Client: What chemical problem does this site on SufE, an Fe-S metabolism protein from Alphaproteobacteria, pose for a minibinder?

Consultant: It mixes greasy side chains with histidines, exposed backbone and charges of both signs. A binder has to cover the nonpolar parts while giving the polar groups partners to replace the water they lose. The structures and outcomes we discuss are all computed, with no experimental check.

Client: The target sequence is: MLPPIAEIVDNFAFLEEWEDRHQYLMELGRKLPPLPEEARTEANKVRGCVSQVWLETLVDRAGGTPRLHFRGDSDAHITKGVVAVLIAFFDGRPAADAAKADAFGLFQKLGLSEHLTAQRSNGARAMMERMRSDAARVAEAA

The starting binder is: LSTRNLSPEERRQYVKFIQLIDDLIDERNQDGEITPEARKKMDAVRAEMRSFAKKNPNFKPYYEELLAMIDEI

The two are predicted to dock like this:
């Protein structure tokens, strides 16, 4: 089970060296629940990632205001950690809030923008855009 | 595995080997298969990991973890 985003932010702040942050990112990726094979569909595949990345958006309407939950996976080890951070950031938000959430600002705060390759940074942006786009679509349909 | 017991050089090498393994994953064809060219690179990466682990005995459990990762490609 992923830790709350506030804990992730605190741990990155405490871990000042990239090698330690990299290891923590790997640990977060290992905490992602395995994505069931039936969820690894073309519809769930994130375009713009060189690695294979799947993101499934789940909508919870039980409370009247739609809330989002996400499942995800990747076949690349660092990318799986990036998926974990993004899920911890977006999961459980009202769709309207998720649509406006500043995941890029989060990545800058964690120092990830400075240490990921351009290819992996572009992949992270594609994931953020997918999650925000899904959230906007759900929020508008409500 | 925690890397707290590794020297700074060993931690940098661990990060490097993870990067190399993820690069190999990225080089798979659209069917998820390793090309013959990528397989040669995989063998070179295995040899480098093995050589480093022989020179750095504390790295052995990390070498075993890395080997499992590359073998799953």
């Amino acid at each position: 089970m992923l830790p709350p985003i506030a804990e992730i932010v605190d741990n990155f702040a405490f871990l000042e060296e990239w090698e330690d942050r990299h290891q923590y990112l790997m640990e977060l990726g290992r905490k992602l629940p395995p994505l069931p094979e039936e969820a690894r569909t073309e519809a769930n595949k994130v375009r713009g990632c060189v690695s294979q990345v799947w993101l499934e958006t789940l909508v919870d309407r039980a409370g009247g205001t739609p809330r989002l939950h996400f499942r995800g996976d990747s076949d690349a080890h660092i990318t799986k950690g990036v998926v974990a951070v993004l899920i911890a950031f977006f999961d459980g938000r009202p769709a309207a809030d998720a649509a406006k959430a500043d995941a890029f600002g989060l990545f800058q705060k964690l120092g990830l923008s400075e240490h990921l390759t351009a290819q992996r940074s572009n992949g992270a942006r594609a994931m953020m855009e997918r999650m925000r786009s899904d959230a906007a679509r759900v929020a508008e349909a409500a | 595995l925690s890397t707290r017991n590794l020297s700074p050089e060993e931690r940098r090498q661990y990060v490097k080997f993870i990067q190399l393994i993820d690069d190999l994953i990225d080089e798979r064809n659209q069917d998820g298969e390793i090309t013959p060219e990528a397989r040669k690179k995989m063998d070179a990466v295995r040899a480098e990991m093995r050589s480093f682990a022989k020179k750095n005995p504390n790295f052995k459990p990390y070498y075993e973890e890395l080997l499992a990762m590359i073998d799953e490609i």

What happens with binder edit I18→H?

Consultant: The mutant is a poorer predicted binder. I18, in the binder's first helix, packs against target H22, M26 and I78, while the histidine version has no reliable placement. A polar ring probably suits this largely nonpolar patch less well.

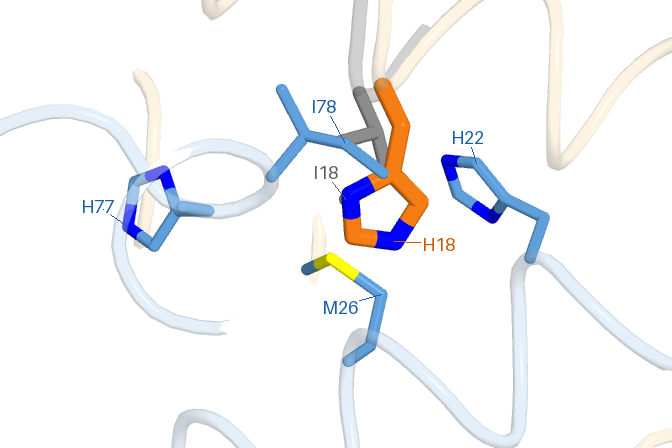
I18→H near target H22, M26, H77 and I78, with the old side chain gray, the new one orange and target residues blue. Each close-up shows one of several predicted models, with close polar atoms joined by dashes; the discussion ignores those that don't recur across predictions.

Client: And D26→Y, farther along that helix?

Consultant: It scores below the starting design. Binder D26 touches target V50, hydrogen-bonds to S51 and forms a salt bridge with R120. Tyrosine gives up the charge and adds bulk, which may be why no dependable pose emerges.

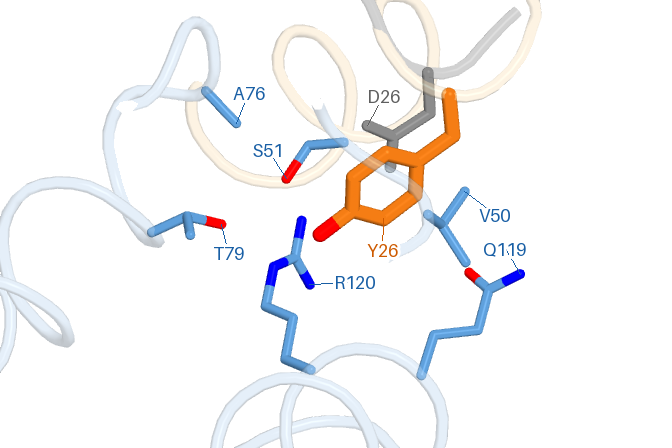
D26→Y with target V50, S51, A76, T79, Q119 and R120.

Client: What does Q19→W do?

Consultant: The modelled interaction gets much weaker. Binder Q19, also in the first helix, hydrogen-bonds to target R120. Tryptophan replaces its flexible amide with a large, rigid ring that may not fit, though the pose is too uncertain to tell.

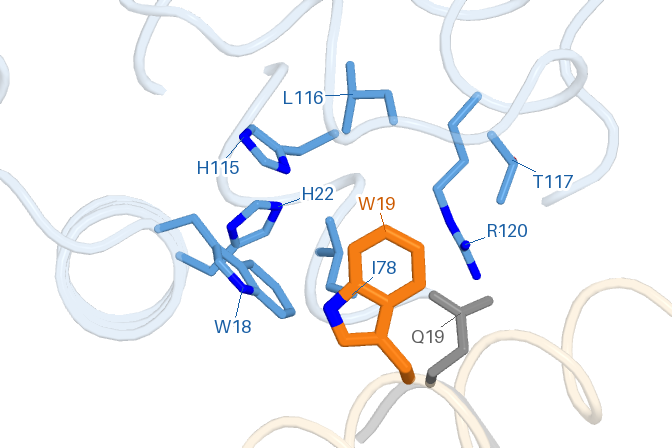
Q19→W among target W18, H22, I78, H115, L116, T117 and R120.

Client: How about D22→T, one turn along?

Consultant: That is expected to be a far weaker binder. Binder D22 lies against target A76 and H77, hydrogen-bonding to H77 and to the backbone of both H77 and I78. A carboxylate can accept several such bonds at once, which threonine's lone hydroxyl is unlikely to match. The mutant has no trustworthy pose.

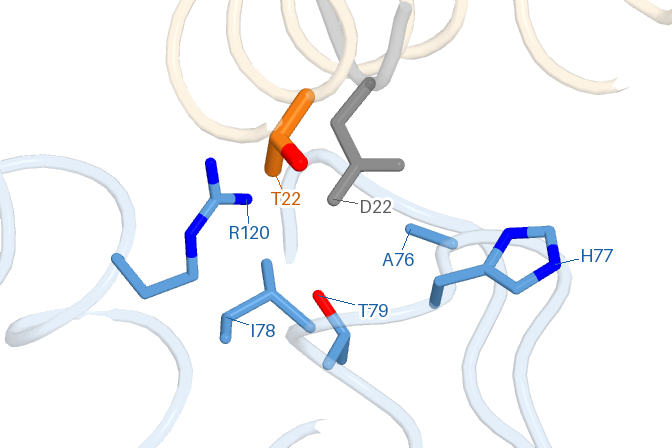
D22→T beside target A76, H77, I78, T79 and R120.

Client: And D22→S at the same position?

Consultant: It too scores far below the starting design, with its placement unresolved. Serine lacks threonine's methyl group, so branching alone cannot explain both results. Loss of the aspartate's hydrogen-bond network is the likelier shared cause.

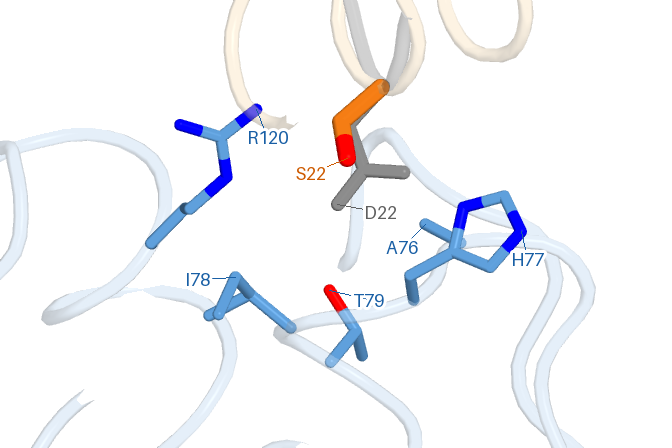
D22→S laid onto the earlier design's pose, with target A76, H77, I78, T79 and R120.

Client: What about R12→L, early in the first helix?

Consultant: The modelled interaction gets weaker. Leucine rests on target E19 just as arginine does, but binder Q19 loses its hydrogen bond to target R120. A positive charge may be useful near the acidic E19, although R12 shows no salt bridge there.

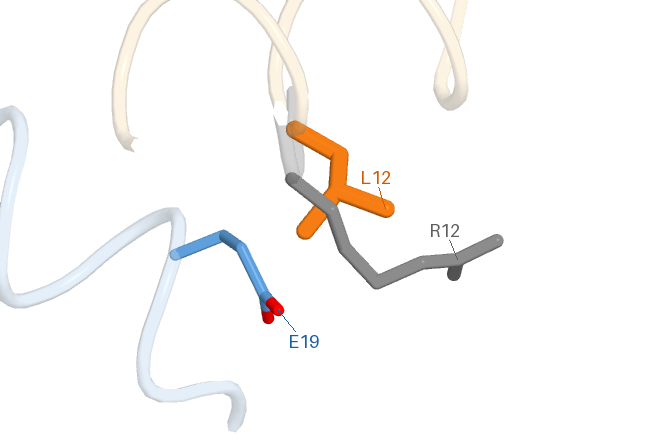
R12→L next to target E19.

Client: How does T3→L fare, in the binder's N-terminal loop?

Consultant: It is a much better predicted binder and becomes the current lead. Threonine touches only target Q23, whereas leucine reaches E19 as well, plausibly covering the carbon portions of both polar side chains. Binder R12 lets go of E19. Farther away, binder D26 gains packing on target S51, and binder N29 packs and hydrogen-bonds with target Q52.

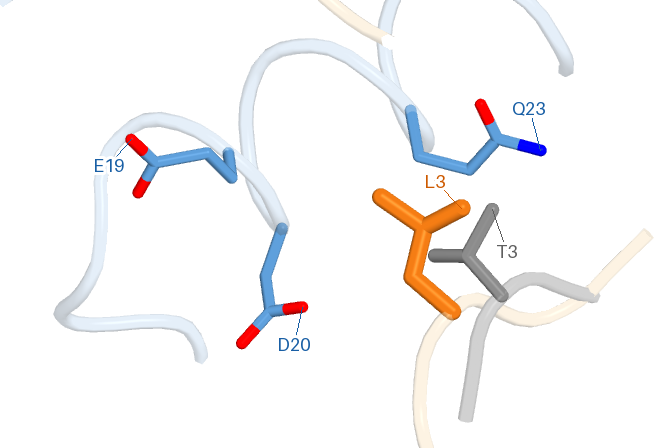
T3→L with target E19, D20 and Q23.

Client: Starting from that design, what does L3→F/D22→E give?

Consultant: The mutant scores far below the current lead. Phenylalanine keeps leucine's contacts with target E19 and Q23. Glutamate keeps the backbone bonds to target H77 and I78 and gains a salt bridge with R120, but shifts its packing from H77 to I78 and loses the other H77 hydrogen bond.

Meanwhile, binder D23 loses its own bridge to target R120, binder I18 leaves target I78, and binder L1 loses a backbone bond to target Q23. The longer acid may disturb the network, but either edit could be responsible.

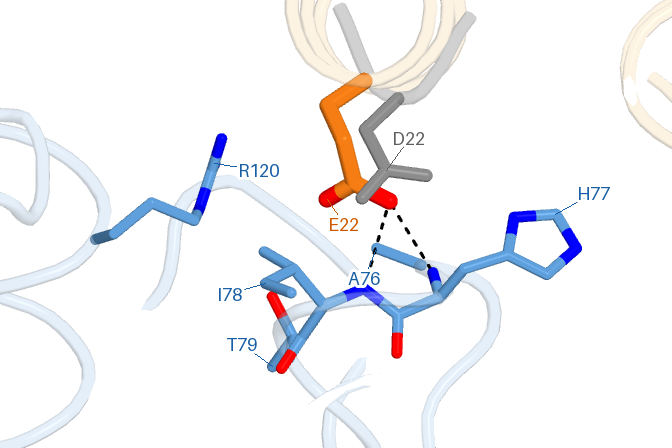
D22→E with target A76, H77, I78, T79 and R120.

Client: What of M69→H, in the third helix?

Consultant: It is a much poorer predicted binder. Binder M69 lies against target H77, and with histidine in its place the complex cannot be modelled with confidence. A flexible, nonpolar chain presumably fits against that ring more easily than a second polar ring does.

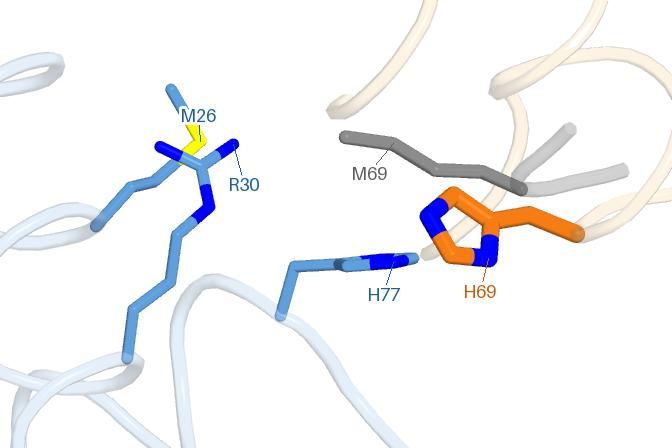
M69→H near target M26, R30 and H77.

Client: Back at binder position 18, what does I18→Y do?

Consultant: The modelled interaction gets far weaker. Tyrosine still touches target H22 and M26, but trades I78 for H77. Binder Q19 and D22 pick up target I78, while binder I25 leaves target A76 and binder E65 loses its salt bridge with target R30. Together with the histidine result, this suggests that a compact aliphatic group suits the spot better than a polar ring.

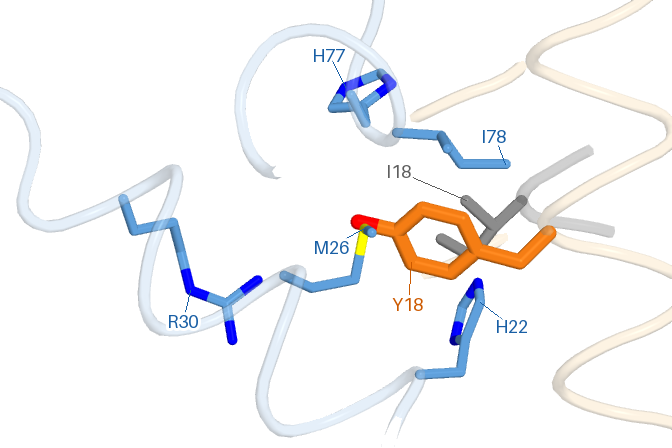
I18→Y among target H22, M26, R30, H77 and I78.

Client: And L3→M?

Consultant: It scores about level with the current lead, which keeps its leucine. Methionine covers the same target residues, E19 and Q23, and binder R12 regains contact with E19. Either nonpolar chain seems able to do this job.

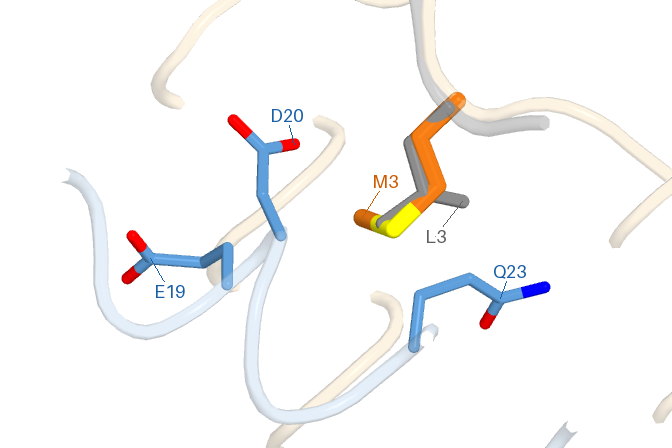
L3→M with target E19, D20 and Q23.

Client: What about Q19→M/I25→V, both in the first helix?

Consultant: The mutant is expected to be a much weaker binder. In the current lead, binder Q19 only grazes target R120, and binder I25 sits against target D75 and A76. Methionine removes a polar amide and valine shortens a packing side chain, but with both changed and no credible pose, their effects cannot be separated.

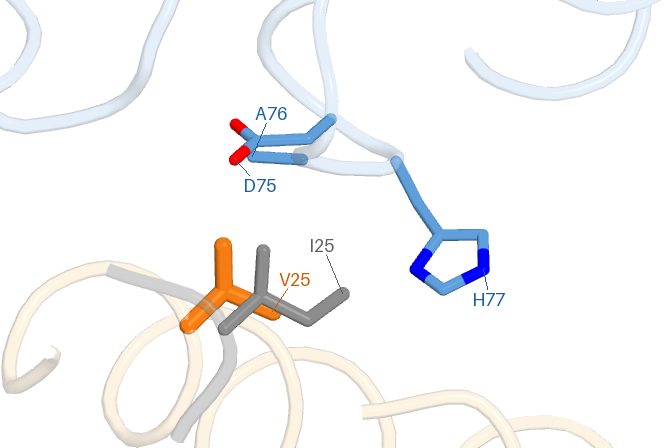
I25→V beside target D75, A76 and H77.

Client: How does A47→K in the second helix turn out?

Consultant: Predicted binding is essentially unchanged, and the edit is not carried forward. Neither alanine nor lysine makes lasting contact with the target, which fits the lack of effect.

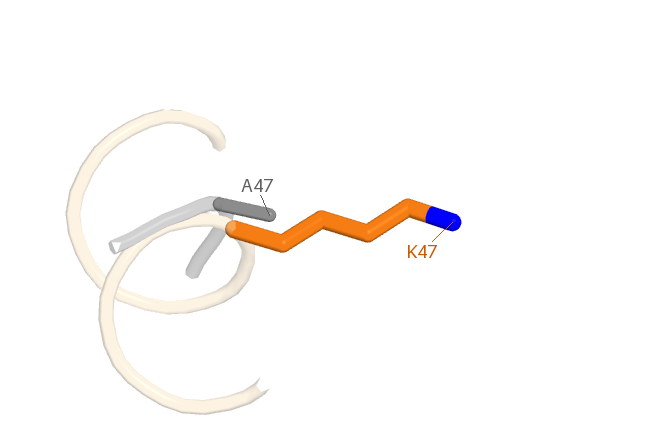
A47→K, with no target residue close enough to draw.

Client: And Q19→I?

Consultant: It scores far below the current lead and has no clear docking position. Glutamine's marginal contact with target R120 hardly explains so large a drop. Still, every mutant with a more hydrophobic residue here fares much worse, so a polar group may be preferred beside that arginine.

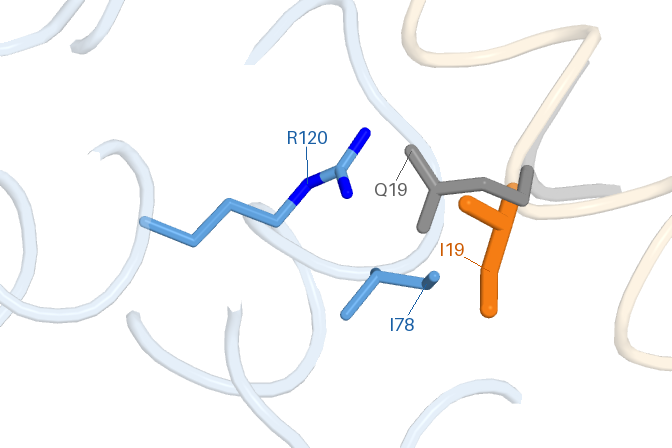
Q19→I near target I78 and R120.

Client: What happens with Y62→E in the third helix?

Consultant: The modelled interaction gets stronger, making this the current lead. Neither side chain holds a steady contact with the target, so the effect is presumably indirect. Binder L1 exchanges its backbone bond to target Q23 for packing on target N11, L15 and Y24. Binder L3 loses target E19, and binder I18 loses target I78. The contacts do not explain how position 62 brings this about.

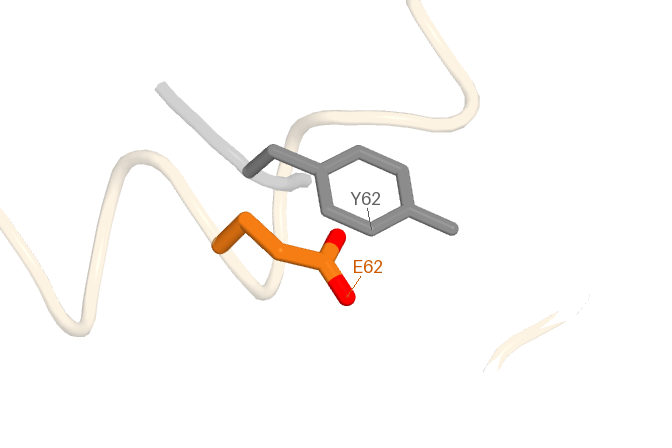
Y62→E, with no target residue within drawing range.

Client: What does R4→L/Y63→L do to that design?

Consultant: It makes a far poorer predicted binder. In the N-terminal loop, leucine 4 packs against target Q23, which arginine only brushes, while binder position 63 in the third helix has no stable target contact either way. Binder N29 gains a hydrogen bond to target Q52, but binder L3 loses target Q23 and Y24, and binder Y14 loses target H22. The new leucine may displace L3, or removing Y63 may alter the binder's own packing.

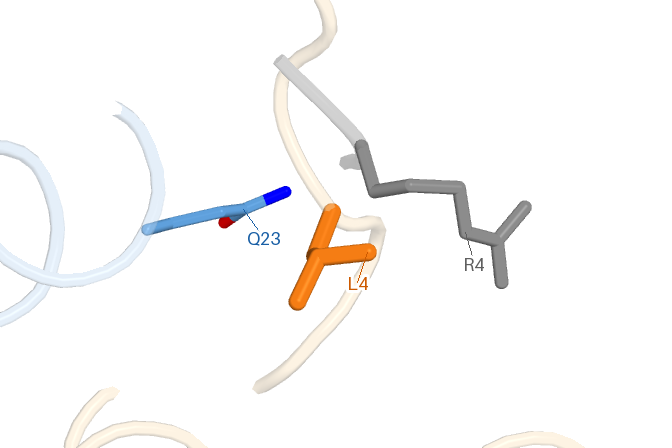
R4→L next to target Q23.

Client: How about R11→K/R12→K in the first helix?

Consultant: This mutant is expected to be a stronger binder, and it takes over as the current lead. Binder K11 preserves arginine's packing on target E19 and D20 and its salt bridge with D20. Binder K12 only skims E19, where arginine packs, and binder Q30 loses contact with target V50. Both positive charges remain near the acidic patch, but the contacts show no clear reason for the gain or which lysine supplies it.

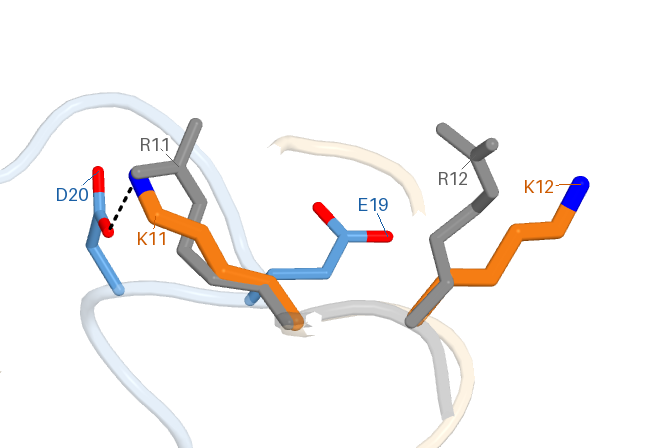
R11→K/R12→K with target E19 and D20.

Client: And E65→L in the third helix?

Consultant: It scores below the current lead and is not kept. Binder E65 forms a salt bridge with target R30, which leucine hardly reaches. Binder I18 regains target I78, but binder D23 loses its bridge to target R120. The missing charge pairs are the likely cost.

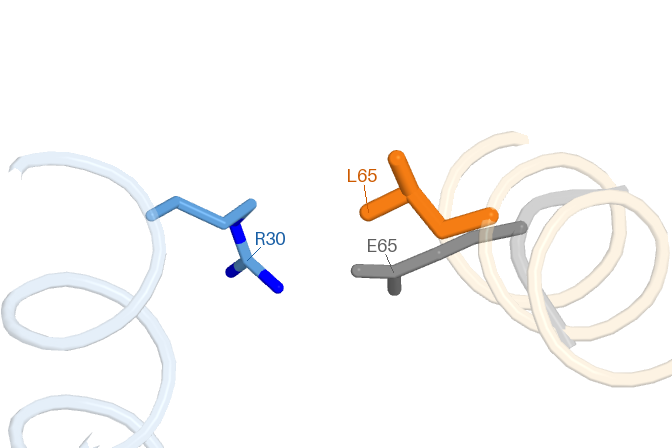
E65→L beside target R30.

Client: Which design is best overall?

Consultant: The one carrying T3→L/R11→K/R12→K/Y62→E. It is a far better predicted binder than the starting design, and its interface is modelled with confidence.

Its sequence is: LSLRNLSPEEKKQYVKFIQLIDDLIDERNQDGEITPEARKKMDAVRAEMRSFAKKNPNFKPEYEELLAMIDEI

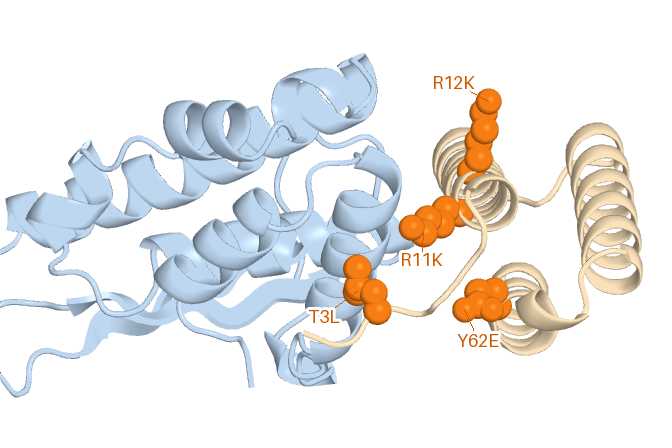
The whole final complex, with the target pale blue, the binder pale orange and the side chains that differ from the start as orange spheres.

Client: So what does this target want from a binder?

Consultant: The predictions favor a first helix with well-placed acids. Binder D22 hydrogen-bonds to target H77 and the H77 and I78 backbone, D23 and D26 pair with target R120, and D26 also bonds to target S51. Other charges complete the match: binder K11 with target D20, binder R28 with target D75, and binder E65 with target R30.

They also favor nonpolar, non-aromatic side chains for packing: binder I18 on target H22 and M26, binder M69 on target H77, and leucine or methionine at binder position 3 by target Q23. In the final model, binder L1 and L3 both reach target L15 and Y24. Glutamate at binder position 62 and the lysine pair at 11 and 12 help for less clear reasons.

On the binder, the predictions argue against small hydroxyl residues at 22, polar rings at 18 or 69, hydrophobic replacements for Q19, and trading the charges at 12, 26 or 65 for greasy or aromatic side chains.